Designing an antibody Fv against an actinomycete acyl carrier protein

The starting design is an antibody Fv, a heavy and a light variable domain, set against an acidic face of an acyl carrier protein from Actinomycetes. All structures and binding outcomes here are computed predictions, and none has been measured in an assay. Residues are numbered sequentially along each chain, not by an antibody numbering scheme.

Target sequence: MNDDVYTFLTEVLADMNYDTAAVTPETELGPNGLDMESLAIAEVSIQVEDRYGVKFEEDEAEQLALMNLGQLVEEIVKRAAAVAK

Starting design: VH: EVQLQESGPSLVKPSQTLSLTCSVTGDSSSREFWSWIRKFPGNKLEYMGYIVFFGRTYYHPSLKSRISITRDTSKNQYYLQLNSVTTEDTATYYCARGVYLYWGQGTSVTVSS VL: DIVLTQSPATLSVTPGDSVSLSCRASQSIKQHLHWYQQKSHESPRLLIKYSKTLESGIPSRFSGSGSGTDFTLSINSVETEDFGMYFCQQAKNDLLTFGGGTKLEIK

Folding the sequences together gives this model.
């Protein structure tokens, strides 16, 4: 589950032309890491929701932007288990 | 494959409301941005706004006072309403999916007396 | 507003030529630049997303490059089916904007 979600996230980021060659679970989504814009974070969240059935609320975008990739993986896995899909 | 088809009147009188429908087929569960764009005579494209599947909208500032974008997810339909039209609203109107865009077929609208 | 300036406005070529189309942004849009082709009486078709990622089903003779403010769409060995309009579009912020287009026409 965690490895599958991590792989999916890195594929989405690569398709969005972010540099994923040096990405690790500690890589931040925000300015000190990938420096993702709000629309890019929204696009990732939409693709995650489509792939795993996990829902993110509109007001969570700022919280997502503060995560590193490992934290995002853990959050997706946690919410996917709660959805029971 | 996902297909988008715009429909509505081809002729609208000034001061009336333009109402268009975007019908989506081949997409049974996608959570996406749904946009309206128009192309004026002379090939100028204008992004009008979007709606996401959970209802959040964004409107171009110049249109904000007279535009409304809504949806009916049970019908896979997205709607554009543009109030108080003038001849300057004559254009081909497209619906589109995503932030990088997959475009519908387009529908030509003329605003004339 | 983020202004996208495309050049040249018209590019006349013979099939088999290789060409480059330019799109310049008035401020950095990083990689948030997408390219479309529109032929007469057709809707725009997505070619390249995020500056350089080729859309599925698009021939490999199309490629994109650039980041920040300067972007290029390249076509290696233009085919007769490639003639038409080419538009760039940015999605860095909620106010998406388009370039004015480049017409690729037969010489």
């Amino acid at each position: 589950m965690n490895d599958d979600v991590y792989t999916f996230l890195t594929e989405v980021l690569a398709d969005m032309n972010y540099d994923t060659a040096a990405v690790t679970p500690e890589t931040e989504l925000g300015p000190n890491g990938l420096d993702m814009e709000s629309l890019a974070i929204a696009e990732v969240s939409i693709q995650v929701e489509d792939r795993y059935g996990v829902k993110f609320e509109e007001d969570e975008a700022e919280q997502l932007a503060l995560m590193n990739l490992g934290q995002l993986v853990e959050e997706i896995v946690k919410r996917a288990a709660a959805v029971a899909k | 494959e996902v297909q988008l088809q715009e429909s509505g009147p081809s002729l609208v009188k000034p001061s009336q409301t333009l109402s268009l429908t975007c019908s989506v087929t081949g997409d049974s569960s996608s959570r996406e941005f749904w946009s309206w764009i128009r192309k004026f005579p002379g090939n100028k494209l204008e992004y009008m706004g979007y709606i996401v599947f959970f209802g959040r909208t964004y409107y171009h500032p110049s249109l904000k006072s007279r535009i409304s974008i809504t949806r009916d997810t049970s019908k896979n339909q997205y709607y554009l309403q543009l109030n108080s039209v003038t001849t300057e609203d004559t254009a081909t109107y497209y619906c589109a999916r995503g932030v990088y865009l997959y475009w519908g077929q387009g529908t030509s609208v003329t605003v004339s007396s | 507003d983020i202004v996208l300036t495309q050049s040249p406005a018209t590019l006349s070529v013979t099939p088999g030529d290789s060409v480059s189309l330019s799109c310049r942004a008035s401020q950095s849009i990083k990689q948030h630049l997408h390219w479309y082709q529109q032929k007469s009486h057709e809707s725009p078709r997505l070619l390249i997303k995020y500056s350089k990622t080729l859309e599925s089903g698009i021939p490999s003779r199309f490629s994109g490059s650039g980041s920040g403010t300067d972007f290029t769409l390249s076509i290696n060995s233009v085919e007769t089916e490639d003639f038409g309009m080419y538009f760039c579009q940015q999605a860095k912020n909620d106010l998406l904007t388009f370039g004015g287009g480049t017409k690729l026409e037969i010489k």

The heavy chain sits mainly against helical parts of the target. Heavy F33 rests on target L39, A42 and I46, while heavy R31 forms a salt bridge with target E49 and lies close to the like charge of target K55. Heavy F54 and R56 both meet target E58, the arginine through a salt bridge.

The light chain covers two target loops and the adjoining helix ends. Light Q31, Y50, K52 and T53 line the target stretch from D15 to Y18. Light K30 pairs with target D35 and E37, and light H32 and K92 also lie against E37. Each variant below makes one replacement in the running best, which at first is the starting design.

The light N93G replacement is predicted to compromise affinity severely. In CDR-L3, N93 only grazes target L39, yet with glycine the model cannot place the Fv on the target reliably. So small a contact does not explain the loss. One possibility is that glycine, with its greater backbone freedom, loosens the loop.

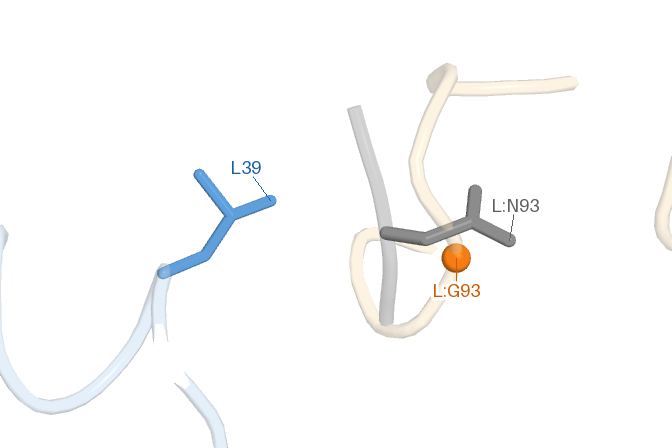
Light N93G near target L39, laid onto the earlier pose, with the old side chain in gray, the new one in orange and target residues in blue. These views use one predicted model apiece and draw its polar contacts as dashes; a bond that most other predictions lack is treated as absent in the text.

Variant heavy R31Q gives a large loss in predicted affinity. The arginine in CDR-H1 bridges to target E49 and lies against target K55, and the glutamine variant has no dependable binding pose. Glutamine removes the like charge near K55 but is also shorter and cannot form a salt bridge. The arginine's reach and charge appear to be worth more than any repulsion they bring.

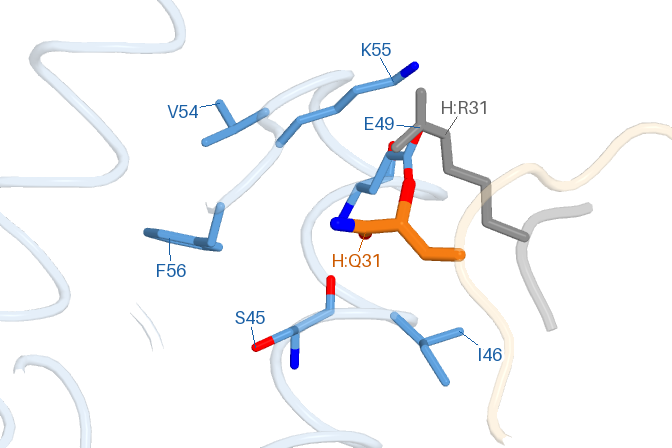
Heavy R31Q with target S45, I46, E49 and K55 among the surrounding residues.

Scoring of light Y50K places its predicted binding far below the running best. Y50, in CDR-L2, lies against target M16 and hydrogen bonds through its own backbone to target N17. With lysine, the arrangement of the complex becomes uncertain. A positive charge might seem suited to an acidic target, but this spot is a methionine, which probably prefers the broad face of a ring.

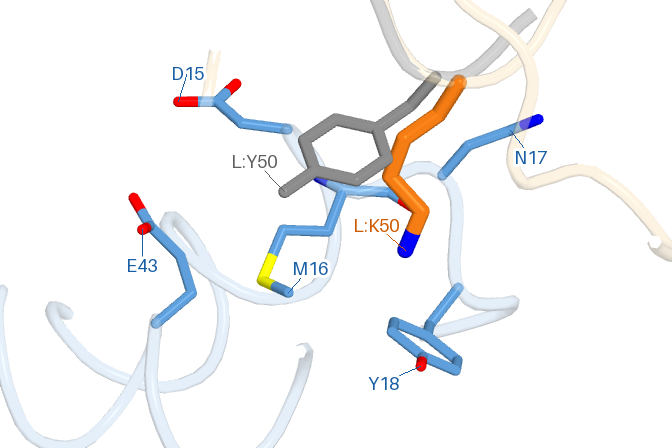
Light Y50K laid onto the earlier pose, beside target D15, M16, N17, Y18 and E43.

Against the target, heavy F53Y makes for a better predicted binder. Neither the phenylalanine nor the tyrosine at this CDR-H2 position keeps a steady contact with the target, so the contacts do not account for the gain. The added hydroxyl may act indirectly, through the loop or its exposure to solvent. Heavy Y53 is carried forward.

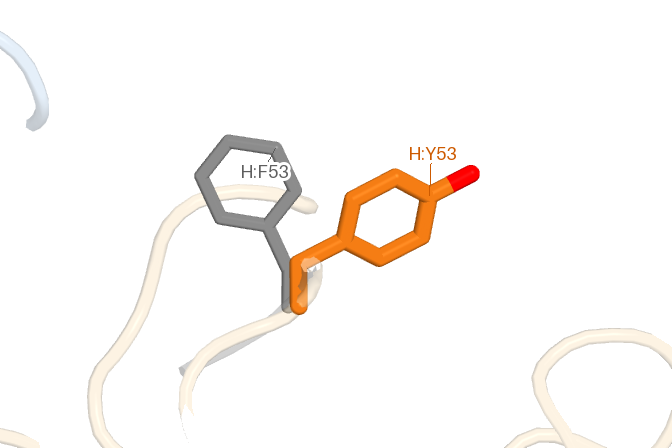
Heavy F53Y, with no target residue near enough to be drawn.

The light Q31L replacement sharply compromises predicted affinity. In the running best, this CDR-L1 glutamine hydrogen bonds to the backbone of target M16 and N17 and rests against N17. The leucine variant yields no trustworthy pose. Leucine is of similar bulk but has no polar group, so it would likely cover that stretch of target backbone without satisfying it.

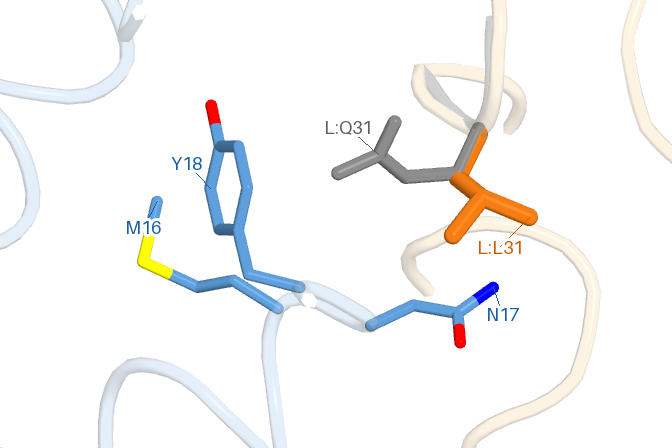
Light Q31L laid onto the earlier pose, next to target M16, N17 and Y18.

Variant heavy F54N brings a gain in predicted affinity. The phenylalanine in CDR-H2 simply leans on target E58, whereas asparagine keeps the contact and adds a hydrogen bond. A carboxylate is plausibly better served by a donor than by a nonpolar ring. Elsewhere, light T53 settles against target D15. Heavy N54 joins Y53 in the running best.

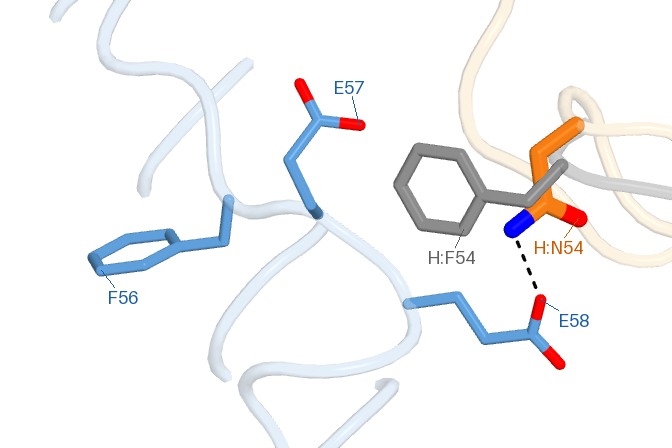
Heavy F54N beside target F56, E57 and E58.

Scoring of heavy N54S, at the same position, puts its predicted binding above the running best. Serine touches target E58 and hydrogen bonds to it just as asparagine does, so the contacts alone do not separate them. The small hydroxyl may make the bond with less crowding or at a better angle. Heavy S54 is kept.

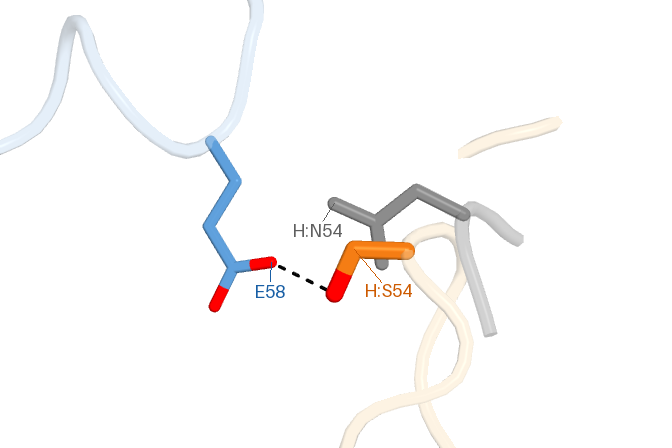
Heavy N54S next to target E58.

Light K92R leaves the design essentially unchanged as a predicted binder. The lysine in CDR-L3 lies along target E37, and arginine does the same while adding a salt bridge. Across the interface, heavy S29 gains a hydrogen bond to target E49 and heavy R31 loses one to the backbone of target F56. These changes may offset each other, or either long basic side chain may serve equally well. The running best retains light K92.

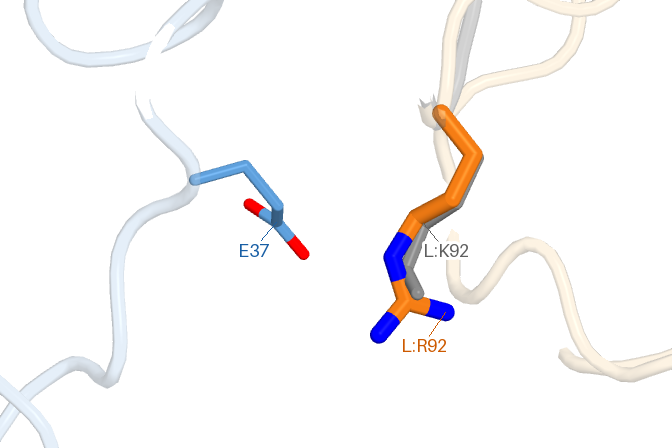
Light K92R next to target E37.

The light K30G replacement is expected to compromise affinity badly. This CDR-L1 lysine hydrogen bonds to the backbone of target D35 and lies against target E37, with which it forms a salt bridge. Without the side chain, the model finds no convincing way to dock the Fv. The lysine probably anchors the light chain on this acidic loop, though added flexibility from glycine could also contribute.

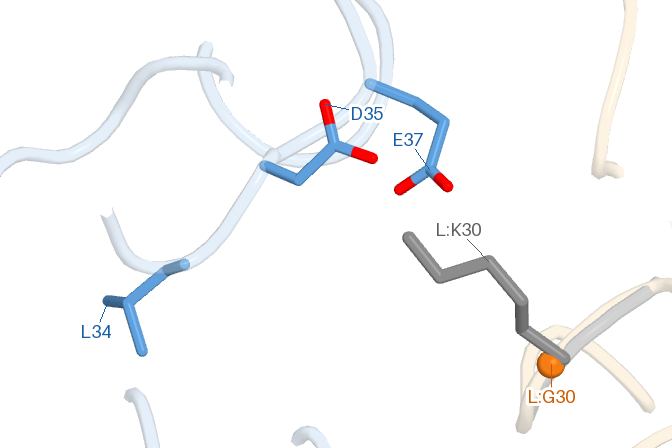
Light K30G laid onto the earlier pose, near target L34, D35 and E37.

For variant light H32Y, the prediction is an affinity gain. The histidine in CDR-L1 touches and hydrogen bonds to target E37. Tyrosine stays against E37, bonds to its backbone, and reaches further to hydrogen bond with target Y18 and contact target A40. The longer aromatic side chain seems to pay off by engaging both target loops at once. In the same model, heavy R31 regains its salt bridge with target E49, while light K30 no longer lies as closely against E37. Light Y32 is carried forward.

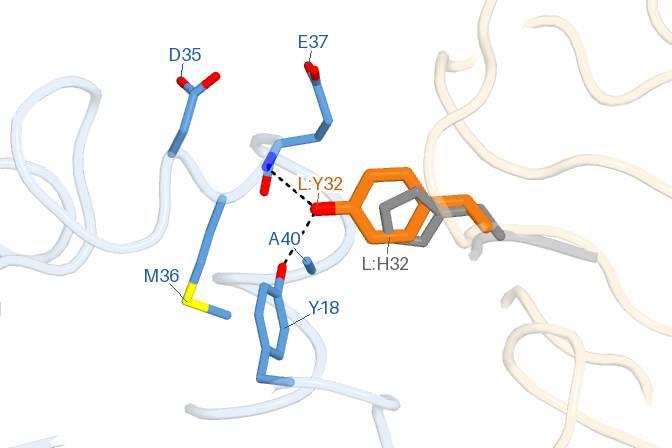
Light H32Y among target Y18, D35, M36, E37 and A40.

Scoring of heavy F33L leaves predicted binding about level with the running best. The CDR-H1 phenylalanine spans the nonpolar patch of target L39, A42 and I46, while leucine only brushes L39. Heavy S29 comes into contact with target I46 and E49 and hydrogen bonds to the latter, as heavy R31 loses its salt bridge there. The neighboring serine may be making up for the missing ring. Heavy F33 stays.

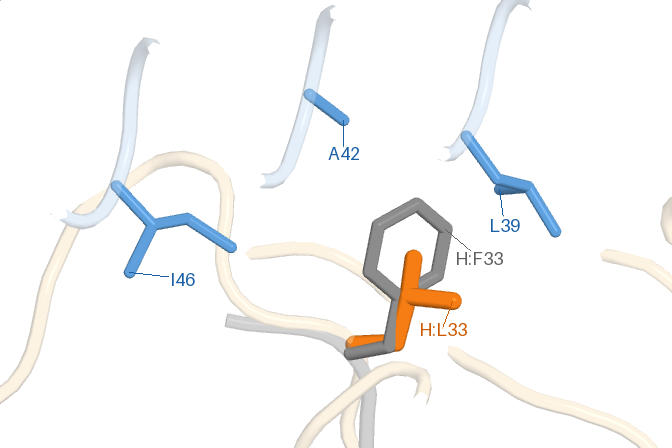
Heavy F33L facing target L39, A42 and I46.

Against the target, light T53N makes for a worse predicted binder. The CDR-L2 threonine rests on target D15 and hydrogen bonds to its backbone. Asparagine keeps both interactions and adds a bond to the backbone of target A14, so the contacts do not explain the decline. The compact, branched threonine may simply fit this helix end better, and an extra hydrogen bond is no guarantee of improvement. Light T53 is retained.

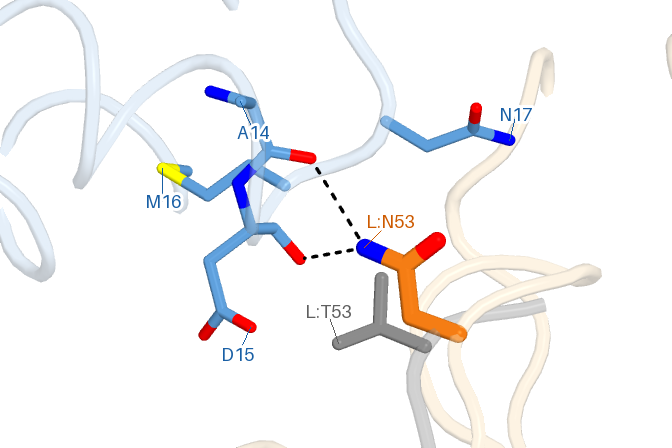
Light T53N beside target A14, D15, M16 and N17.

The heavy E32N replacement spares predicted affinity. The glutamate in CDR-H1 makes only glancing contact with target I46, and asparagine sits more fully against it, while heavy Y53 comes to touch target E58. Removing a negative charge near an acidic target brings no clear benefit here, which suggests that this position contributes little in either form. The replacement is not adopted.

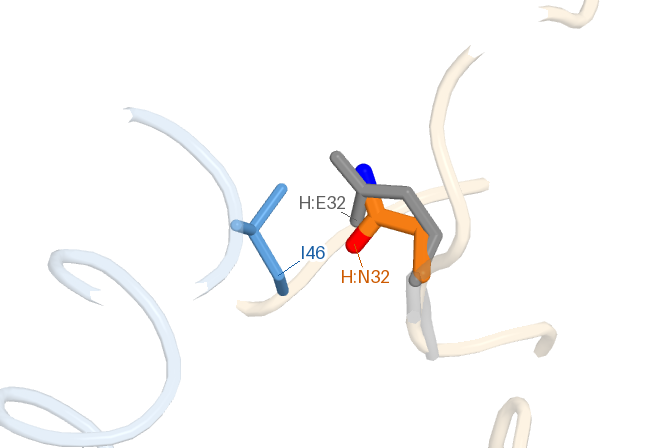
Heavy E32N near target I46.

Variant heavy R56E comes out at about parity in predicted affinity. In CDR-H2, the arginine's salt bridge with target E58 gives way to a glutamate close to that same negative charge. Heavy R31 also shifts, leaving its salt bridge with target E49 to touch target A42 and hydrogen bond to target S45. Tolerance of a full charge reversal suggests that the R56 bridge adds little, perhaps because solvent screens it, or that the shift compensates. Heavy R56 remains in the running best.

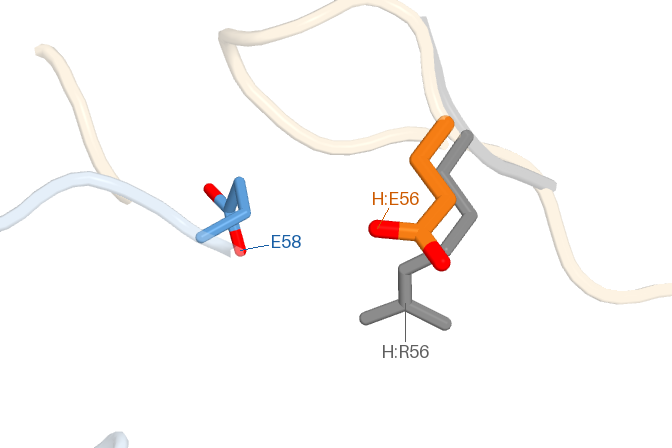
Heavy R56E next to target E58.

Scoring of light Y50I drops its predicted binding far below the running best. The tyrosine's contact with target M16 and its backbone bond to target N17 give way to a complex the model cannot resolve with any certainty. Isoleucine is nonpolar yet fares as poorly as lysine, so hydrophobicity alone does not seem enough. Both results fit a need for the size and flat shape of the tyrosine.

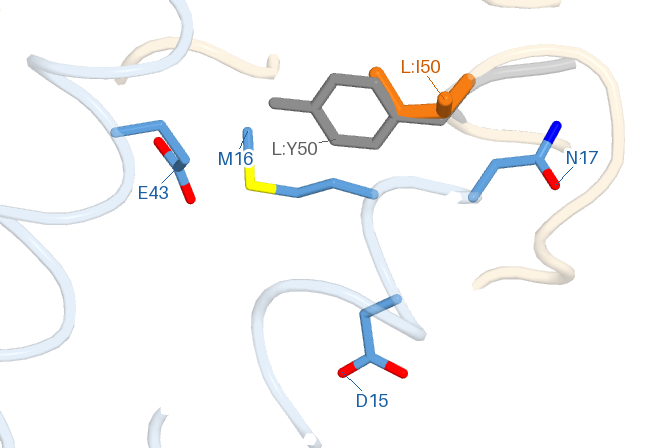
Light Y50I laid onto the earlier pose, beside target D15, M16, N17 and E43.

Heavy S54N, which restores asparagine now that light Y32 is present, makes for a worse predicted binder. Serine hydrogen bonds to target E58, whereas asparagine this time only touches it, and heavy F33 loses contact with target I46. The order agrees with the earlier comparison and suggests that serine holds the bond more dependably. Heavy S54 stays.

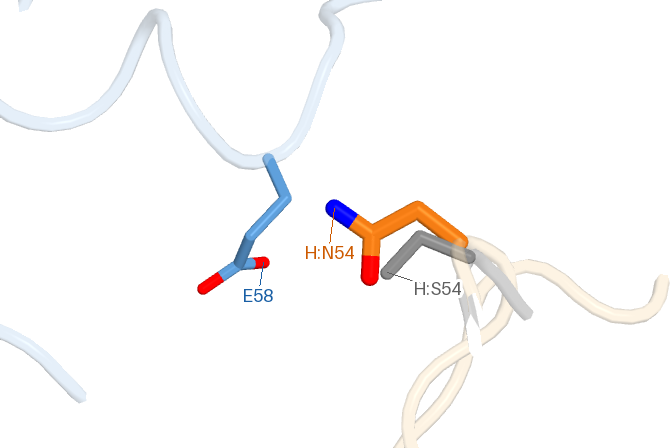
Heavy S54N next to target E58.

The best design overall carries heavy F53Y, heavy F54S and light H32Y, and it is predicted to bind far better than the starting design.

Final design: VH: EVQLQESGPSLVKPSQTLSLTCSVTGDSSSREFWSWIRKFPGNKLEYMGYIVYSGRTYYHPSLKSRISITRDTSKNQYYLQLNSVTTEDTATYYCARGVYLYWGQGTSVTVSS VL: DIVLTQSPATLSVTPGDSVSLSCRASQSIKQYLHWYQQKSHESPRLLIKYSKTLESGIPSRFSGSGSGTDFTLSINSVETEDFGMYFCQQAKNDLLTFGGGTKLEIK

Its interface is modelled with confidence. Alongside the contacts of heavy S54 and light Y32, it has heavy V99 against target L39, heavy Y100 hydrogen bonded to target E43, and light K92 in a salt bridge with target E37.

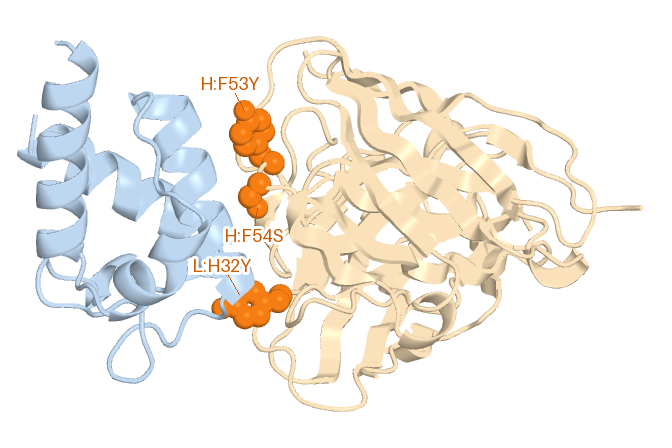
The whole final complex, with the target in pale blue, the binder in pale orange and the side chains that differ from the start as orange spheres.

For this target, the predictions favor a light chain that grips both loops: lysine at light 30 for target D35 and E37, a polar amide at light 31 for the backbone around target M16, tyrosine at light 32 reaching target Y18 and A40, and tyrosine at light 50 against M16. Threonine is preferred to asparagine at light 53. On the heavy chain, they favor arginine at 31 near target E49, a small hydrogen bond donor at 54 for target E58, and tyrosine at 53 for reasons the contacts do not show. Heavy 32, 33 and 56 and light 92 each tolerate the one alternative tried. The predictions argue against glycine at light 30 or 93, leucine at light 31, glutamine at heavy 31, and giving up the ring at light 50, even for a positive charge.